# Editing an antibody against the toxin RelE

The target is the addiction module toxin RelE: MKYQVSLAPAVTKFLTKVTKQDRYRIIKGLLSLRQDPFLGKKLKGMFAGFYSIRVWPYRIIYDVRQKECLVFVIRIGSRKDVYRCRS

The starting antibody Fv, numbered sequentially along each chain, is: VH: QVQLQQSGPRLVRPSQTLSLTCAISGDSVSSDSAAWSWIRQSPSRGLEWLGRTFYRNRWRDDYAVSVKSRITVNPDTSRNQFTLQLNSVTPEDTALYYCARLRSLLDDDDDDEEYWGQGTLVTVSS VL: QSALTQPASVSGSPGQSITISCTGTSSDVEGYGGVSWYQQHPDKAPKVLLYEVSERASGVSSRFSGSKSGNTASLTISGLQAEDQADYHCSSDVDLRRYVFGGGTKLTVL

Computed backbone of the complex, before any changes:
Amino acid sequence: MKYQVSLAPAVTKFLTKVTKQDRYRIIKGLLSLRQDPFLGKKLKGMFAGFYSIRVWPYRIIYDVRQKECLVFVIRIGSRKDVYRCRS
Amino acid sequence: QVQLQQSGPRLVRPSQTLSLTCAISGDSVSSDSAAWSWIRQSPSRGLEWLGRTFYRNRWRDDYAVSVKSRITVNPDTSRNQFTLQLNSVTPEDTALYYCARLRSLLDDDDDDEEYWGQGTLVTVSS
Amino acid sequence: QSALTQPASVSGSPGQSITISCTGTSSDVEGYGGVSWYQQHPDKAPKVLLYEVSERASGVSSRFSGSKSGNTASLTISGLQAEDQADYHCSSDVDLRRYVFGGGTKLTVL
Repeated sequence: MKYQVSLAPAVTKFLTKVTKQDRYRIIKGLLSLRQDPFLGKKLKGMFAGFYSIRVWPYRIIYDVRQKECLVFVIRIGSRKDVYRCRS
Repeated sequence: QVQLQQSGPRLVRPSQTLSLTCAISGDSVSSDSAAWSWIRQSPSRGLEWLGRTFYRNRWRDDYAVSVKSRITVNPDTSRNQFTLQLNSVTPEDTALYYCARLRSLLDDDDDDEEYWGQGTLVTVSS
Repeated sequence: QSALTQPASVSGSPGQSITISCTGTSSDVEGYGGVSWYQQHPDKAPKVLLYEVSERASGVSSRFSGSKSGNTASLTISGLQAEDQADYHCSSDVDLRRYVFGGGTKLTVL
């Protein structure tokens, strides 16, 4: 029933750079996904098949691997940065 | 254009079940980009979000703690509507009831608007 | 009681600026979707003015602005007009599953 949450290395690095308050809020949001990762918005376009949630002012993009009961967090960033192709 | 049309009784006796219906036009109750809420408003408590239903992979619901033991919000895809049932009402449930498509955490589109029904004043009294 | 506290009333004169506060616990004001603000005229449903703290909804005048500092979000209305007389409500997505409203503020334009 519960999912495990795993973070990409870039996400772990991002968490070390935000304020303590924001880190707490982001971690709390990620823990909510353990119960039901499908609460997030299913993304379209370039990120089709992935999901997102908000932890204002950030967006969190993740993959749900249902057979493995795993949430893999791919990106965290501001609204305008998180959906960009890398440049 | 999304429109929400409410219907249901205006007078309910104590201990009975309050039932309201919200018919949707211009959108689908099963839209995976929407969540469908009931809110009530009274002079003593102001606006109070009661609960919602929405479809993400499966039908889901969330309810306010204050009414969780008494509330059900049900979708009806064949009629494109959703309903509120509130059991065991008391005079404290007297309020103006709204249905709404709120801008929610589940929606990441900045262009989405909110849509509210016209409101139904429900009086609970003997 | 509401998890979000607003003043019961505020007043201002035409042309002035006023600010309405919305204060909660850190978990309530720092909700996942941020704070929203609604305007409600008598006998009408609430209409969203701002979302995600400071983003104006479509068609909303730039006279309405929002900000947040610590556990307090603020709605500022500049250049008050008679038609701004209404009730104002803040709201927050407390977590991924719940939504709460503030107690509401009655704005009187004198």

Nothing here is measured; all structures and outcomes are computed predictions.

## The heavy loops near target Phe38 and Arg54

Would heavy p.Arg56Met with heavy p.Asn57Val be expected to raise or lower binding relative to the starting design, our baseline?

Result: Lower it greatly, most likely. In the baseline, heavy Asn57 rests against target Phe38, while heavy Arg56 grazes target Phe38 and Gly40. The variant cannot be placed reliably on the target, so its contacts are unknown and neither CDR-H2 edit can be singled out.

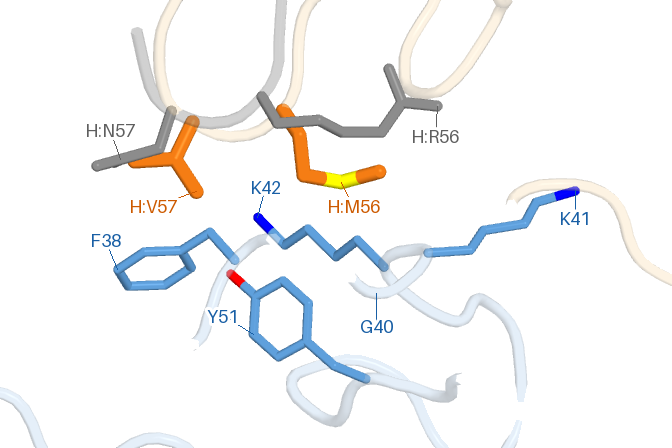
Heavy p.Arg56Met and p.Asn57Val near target Phe38 and Gly40, with old side chains gray, new ones orange and target residues blue. Here and below, any dashes link polar atoms that lie close in one sampled model; the text goes by what most predictions agree on, which may be fewer bonds.

Is heavy p.Leu105Gly predicted to improve, impair or maintain binding?

Result: It likely maintains it, and a tie leaves the baseline in place. This CDR-H3 leucine lies against target Arg54, which glycine only brushes, suggesting that its side chain contributes little.

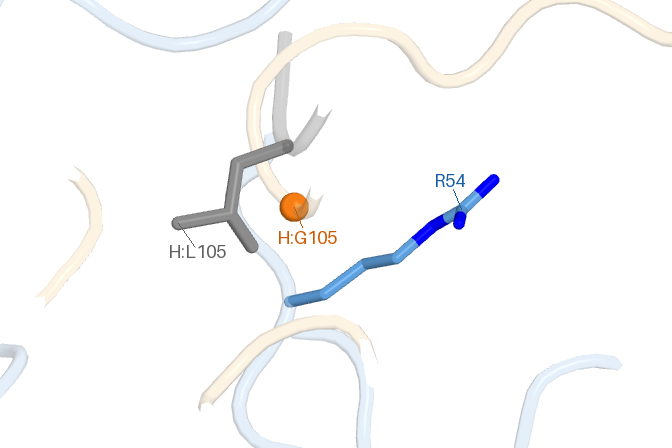
Heavy p.Leu105Gly beside target Arg54.

## The patch around target Leu39

Does light p.Arg97Gly make a better or a worse predicted binder?

Result: A worse one. The CDR-L3 arginine leans on target Leu39, whereas glycine holds no lasting contact. Neighbouring light Leu96 also loses target Ser32 and Ile53, perhaps because glycine loosens the loop. New packing between heavy Arg60 and target Leu39 apparently does not compensate.

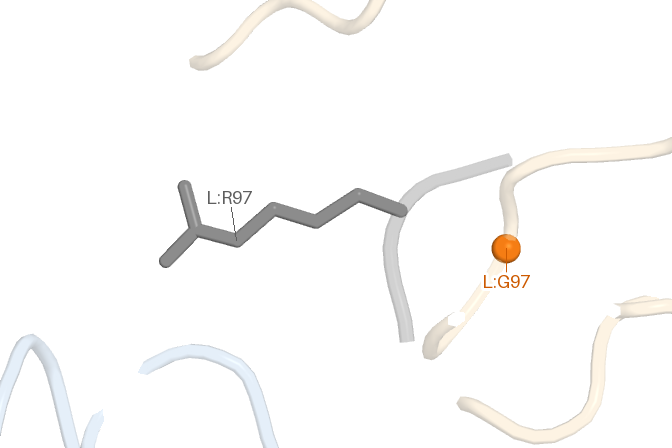
Light p.Arg97Gly, with the old binder laid onto the new pose.

Is the heavy p.Leu106Ile variant modelled to bind less well than the baseline?

Result: No, about as well. Packing against target Leu39 gives way to glancing contacts with target Leu39, Lys41 and Arg54. Heavy Arg60 now meets that leucine, possibly offsetting the loss.

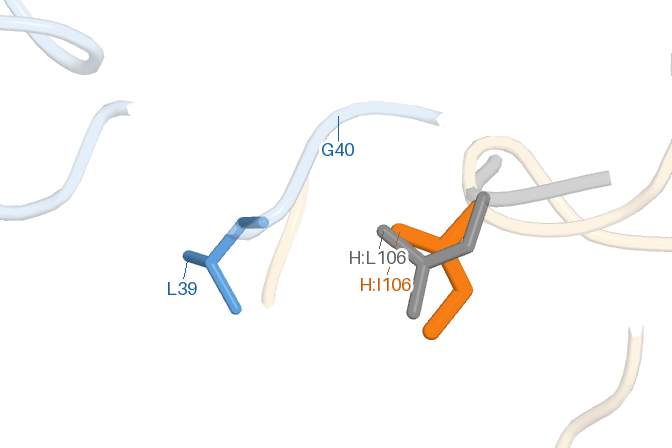
Heavy p.Leu106Ile beside target Leu39 and Gly40.

Suppose you need predicted binding at least as good as the baseline's. Does light p.Leu96Phe clear that bar?

Result: Yes, it surpasses it and becomes the baseline. Leucine contacts target Ser32, Leu39 and Ile53; phenylalanine contacts target Gly29, Ser32 and Ile53. The larger ring may better fill the space between helix and strand, where the target's glycine leaves room.

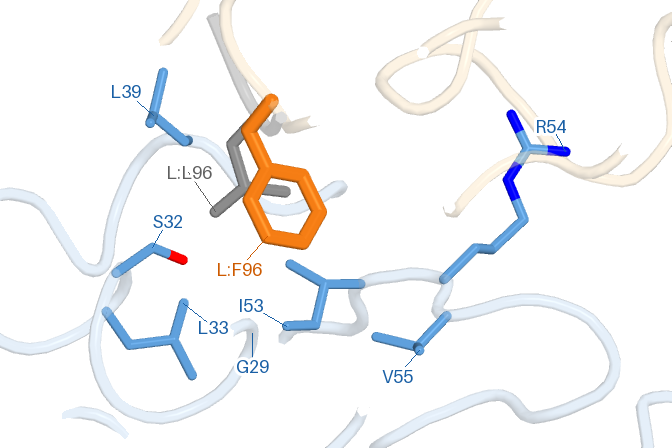
Light p.Leu96Phe among target Gly29, Ser32, Leu39 and Ile53.

## CDR-H1 and target Lys41

Should you expect heavy p.Ser33Asp to leave binding intact or change it?

Result: Leave it intact, by prediction. Serine hardly reaches target Lys41, while aspartate forms a salt bridge with it. The cost of pulling water away from both charges may cancel the gain.

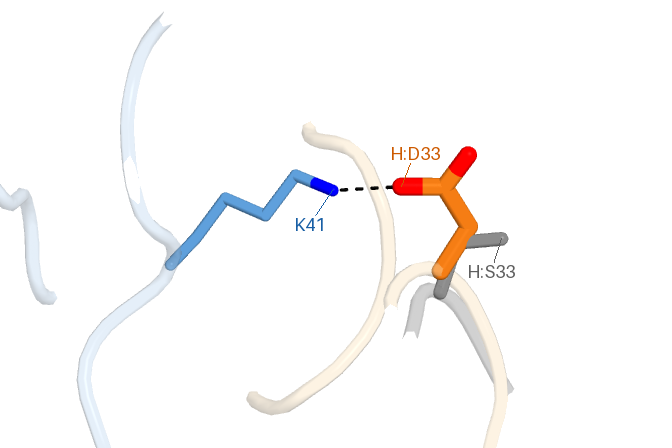
Heavy p.Ser33Asp beside target Lys41.

Would heavy p.Asp32Thr with heavy p.Asn57Asp be expected to raise or lower binding?

Result: Lower it, most likely. Threonine gives up the salt bridge to target Lys41 and only skims target Lys42, while heavy position 57 stays against target Phe38. Bridges from heavy Arg58 to target Asp36 and heavy Asp110 to target Arg79 also vanish. Lost charge pairing is a plausible cause, but either edit could be responsible.

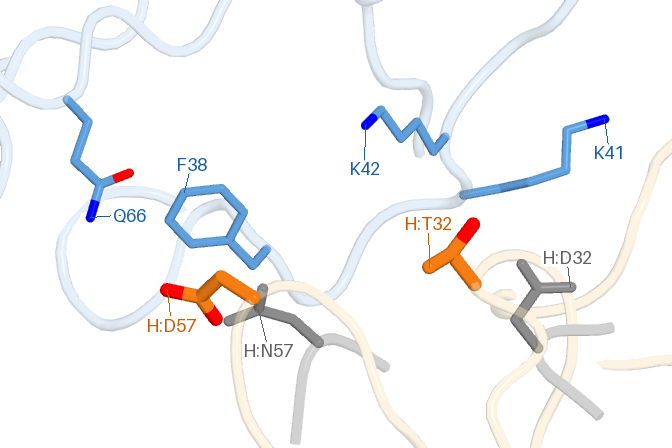
Heavy p.Asp32Thr and p.Asn57Asp with target Phe38, Lys41 and Lys42.

## Around target Arg54, Val55 and Trp56

Is light p.Tyr32Ile predicted to improve, impair or maintain binding?

Result: It likely improves it, and joins the baseline. Both CDR-L1 residues sit against target Lys28 and Val55 and share a backbone-to-backbone hydrogen bond with target Trp56, so local contacts do not explain the gain. The smaller side chain may let other loops settle: heavy Asp109 gains packing against target Arg54 and Arg59, and light Glu30 bridges to target Arg25.

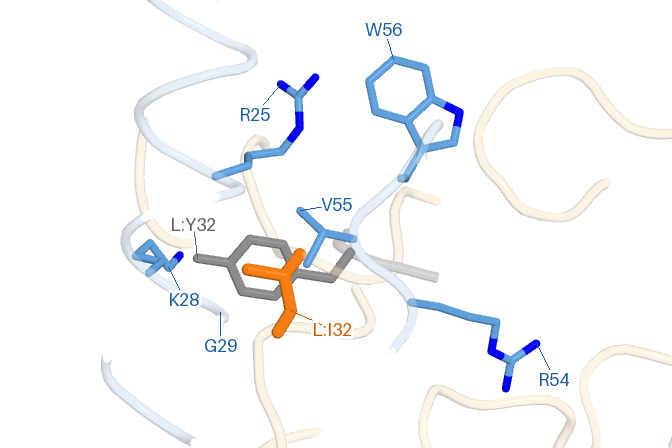
Light p.Tyr32Ile near target Lys28, Val55 and Trp56.

Do heavy p.Asp108Gln and light p.Ile32Glu together make a better or a worse predicted binder?

Result: A worse one. Glutamine still touches target Lys41 but cannot keep the salt bridge. Glutamate retains target Val55 and Trp56 but loses target Lys28. Either removing a paired charge or putting a charge against nonpolar valine could account for the decline.

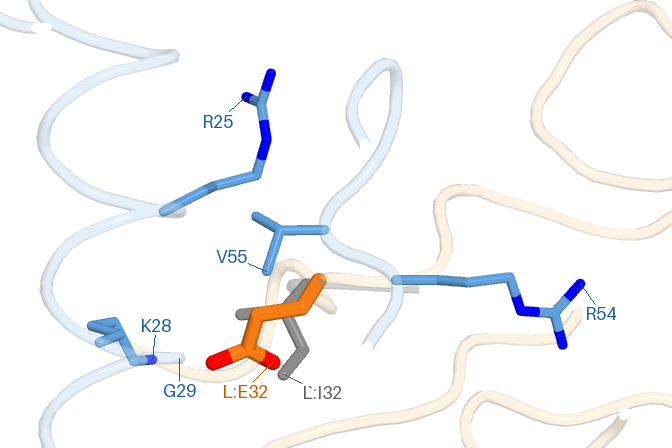
Light p.Ile32Glu near target Lys28 and Val55.

Is the variant with heavy p.Leu105Tyr and light p.Phe96Leu modelled to bind less well than the baseline?

Result: Yes, less well. Tyrosine loses the packing and backbone hydrogen bond to target Arg54. Light Phe96, which in this baseline covers target Ser32, Leu39 and Ile53, becomes a leucine that keeps only Ile53. This fits the earlier preference for phenylalanine, though tyrosine's share is unknown.

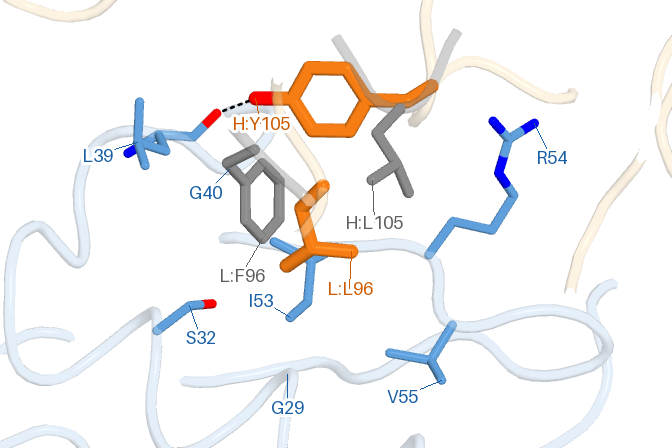
Heavy p.Leu105Tyr and light p.Phe96Leu with target Ser32, Leu39, Ile53 and Arg54.

Does heavy p.Arg103Ile at least equal the baseline in predicted binding?

Result: Yes, it roughly matches it, and is not kept. The arginine sits near the like charges of target Arg54, Arg59 and Arg79; isoleucine makes no stable contact. Relieving that apparent repulsion brings no clear benefit, perhaps because heavy Asp109 also loses its packing against target Arg54.

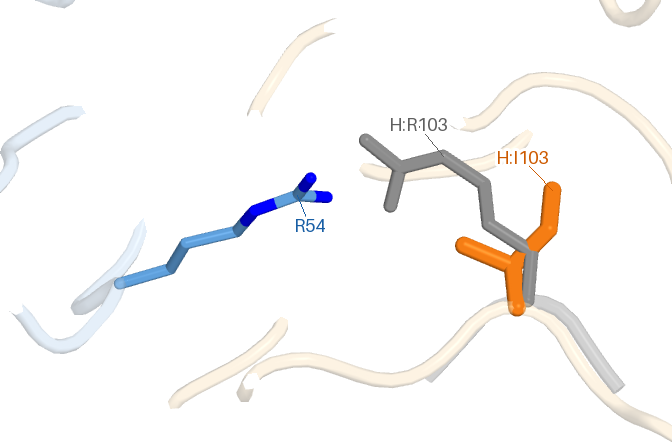
Heavy p.Arg103Ile near target Arg54.

## The flanks at target Lys41 and Lys28

Should you expect heavy p.Asp32Arg with heavy p.Leu106Phe to leave binding intact or change it?

Result: The predicted change is for the worse. Phenylalanine settles against target Leu39, which leucine only grazes, but arginine forfeits the salt bridge to target Lys41. Reversing the charge beside a lysine may outweigh the added packing, although the edits are not separated.

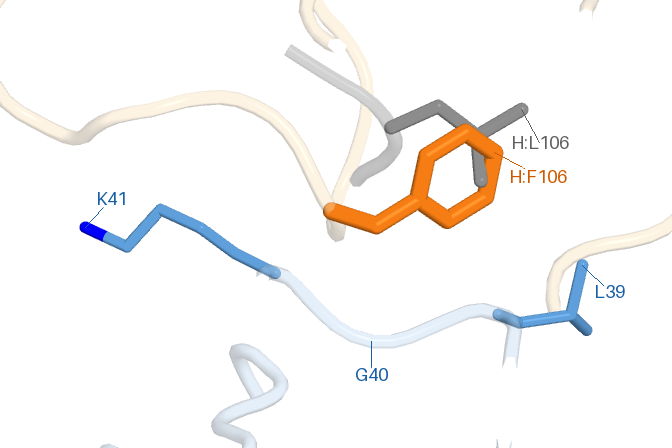
Heavy p.Leu106Phe beside target Leu39, Gly40 and Lys41.

Would light p.Ser27Trp be expected to raise or lower binding?

Result: Neither; binding likely stays about the same. Serine just reaches target Lys28, and tryptophan finds no consistent partner, so its extra surface seems to go unused.

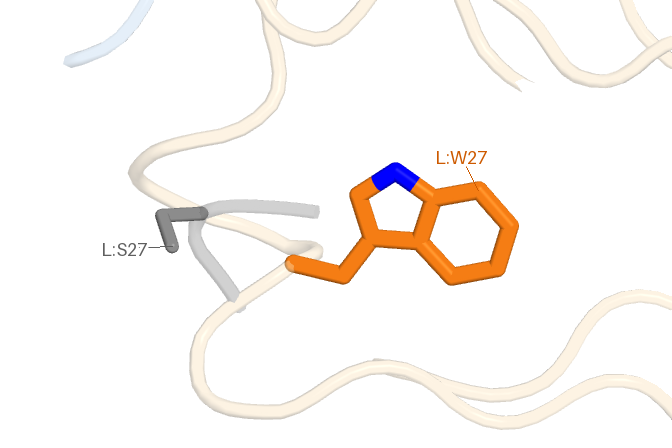
Light p.Ser27Trp, with the old binder superimposed on the new pose.

## CDR-H3 and the target's arginine cluster

Is heavy p.Asp109Asn predicted to improve, impair or maintain binding?

Result: It likely impairs it. Aspartate nestles among target Arg54, Arg59 and Arg79, forming salt bridges with each, whereas asparagine merely brushes Arg54. Because the side chains are similar in size and shape, the negative charge is probably what matters.

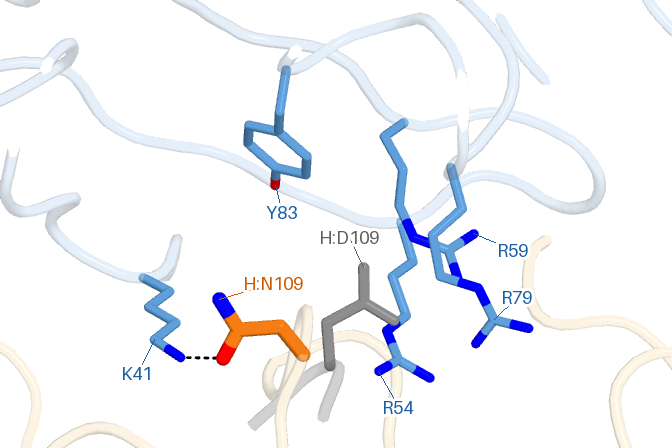
Heavy p.Asp109Asn among target Arg54, Arg59 and Arg79.

Does heavy p.Arg103Asp make a better or a worse predicted binder?

Result: A worse one. A positive charge near the target's arginines is removed, yet the aspartate pairs with none of them. Target Arg54 also loses its bridge to heavy Asp107 and its packing with heavy Leu105. Since isoleucine is tolerated here, the trouble may be another acid disturbing an already acidic loop.

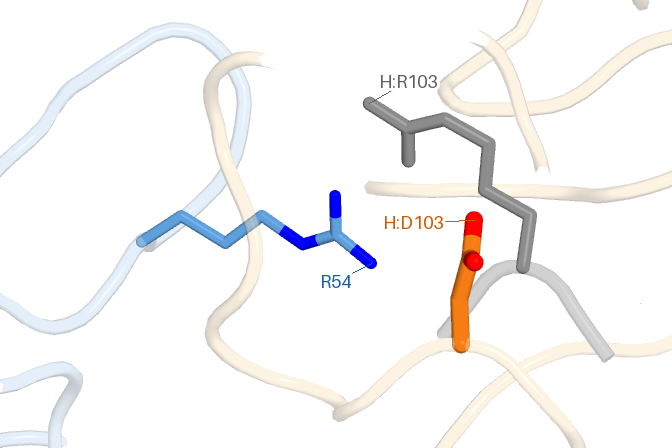
Heavy p.Arg103Asp near target Arg54.

## Along the target helix, from Gln21 toward Asp36

Is the variant with heavy p.Arg60Lys and light p.Glu30Asp modelled to bind less well than the baseline?

Result: No, it is predicted to bind better, and both edits are carried forward. Lysine keeps the salt bridge to target Asp36 but leaves target Leu39. Aspartate keeps the bridge to target Arg25 and adds a hydrogen bond and packing with target Gln21. The shorter acid may suit this helix, but neither edit can take the credit alone.

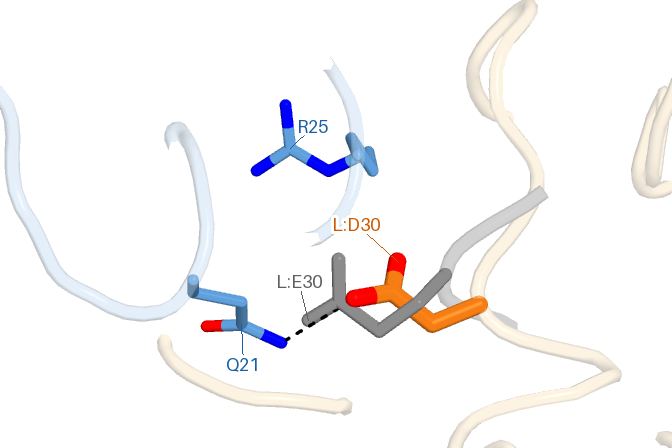
Light p.Glu30Asp beside target Gln21 and Arg25.

If the baseline's predicted binding is the bar, does light p.Asp28Tyr reach it?

Result: Yes, it about matches it, and the baseline stands. Neither residue stays in contact with the target, which probably explains the indifference.

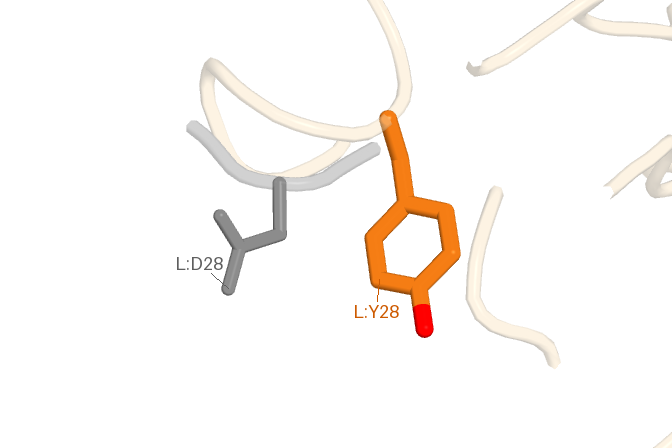
Light p.Asp28Tyr, with the old binder overlaid on the new pose.

Should you expect light p.Ile32Tyr to leave binding intact or change it?

Result: Expect a change for the worse. Tyrosine retains target Lys28, Val55 and Trp56, and adds packing and a hydrogen bond to the backbone of target Gly29. However, heavy Leu105 and Asp107 lose their backbone hydrogen bonds to target Arg54, and light Asp30 loses its bridge to target Arg25. The ring may fit locally at the expense of the wider interface.

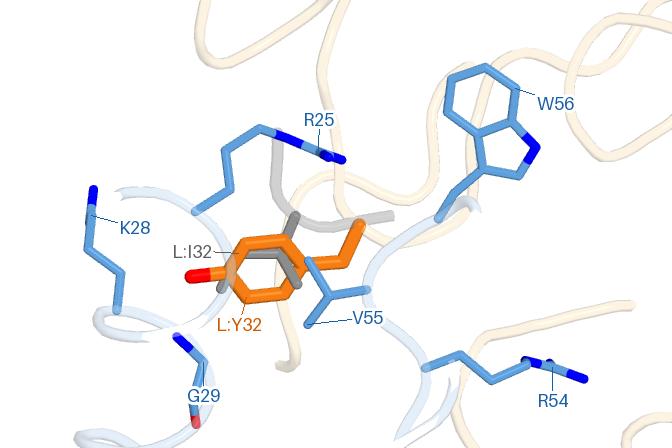
Light p.Ile32Tyr near target Lys28, Gly29, Val55 and Trp56.

## The whole interface

The best design carries heavy p.Arg60Lys and light p.Glu30Asp, p.Tyr32Ile and p.Leu96Phe, and is predicted to bind far better than the start.

Its sequence is: VH: QVQLQQSGPRLVRPSQTLSLTCAISGDSVSSDSAAWSWIRQSPSRGLEWLGRTFYRNRWKDDYAVSVKSRITVNPDTSRNQFTLQLNSVTPEDTALYYCARLRSLLDDDDDDEEYWGQGTLVTVSS VL: QSALTQPASVSGSPGQSITISCTGTSSDVDGIGGVSWYQQHPDKAPKVLLYEVSERASGVSSRFSGSKSGNTASLTISGLQAEDQADYHCSSDVDFRRYVFGGGTKLTVL

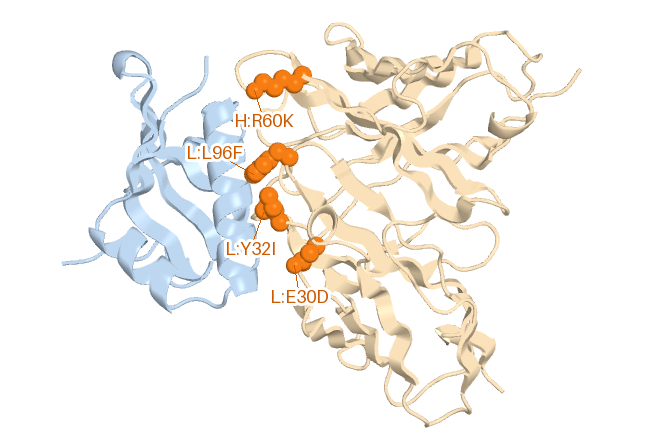
The final complex, with the target pale blue, the binder pale orange and side chains that differ from the start as orange spheres.

The predictions favor acids that pair directly with RelE's basic residues, most clearly heavy Asp109 against target Arg54, Arg59 and Arg79. Heavy Asp108, heavy Asp110 and light Glu52 add salt bridges, while the CDR-H3 backbone holds target Arg54.

They also favor an aromatic ring at light 96 against target Ser32 and Ile53, and compact, nonpolar isoleucine at light 32 against target Lys28 and Val55. Light Asp30 and heavy Lys60, facing target Arg25 and Asp36 respectively, are favored as a pair.

The predictions argue against neutralizing heavy Asp109, adding an acid at heavy 103, placing glycine at light 97, or swapping heavy Arg56 and Asn57 together for nonpolar residues. Both variants that replace heavy Asp32 also fare worse, though each carries another edit. An added salt bridge or a larger side chain does not by itself improve predicted binding, so judge each edit by its effect on the whole interface.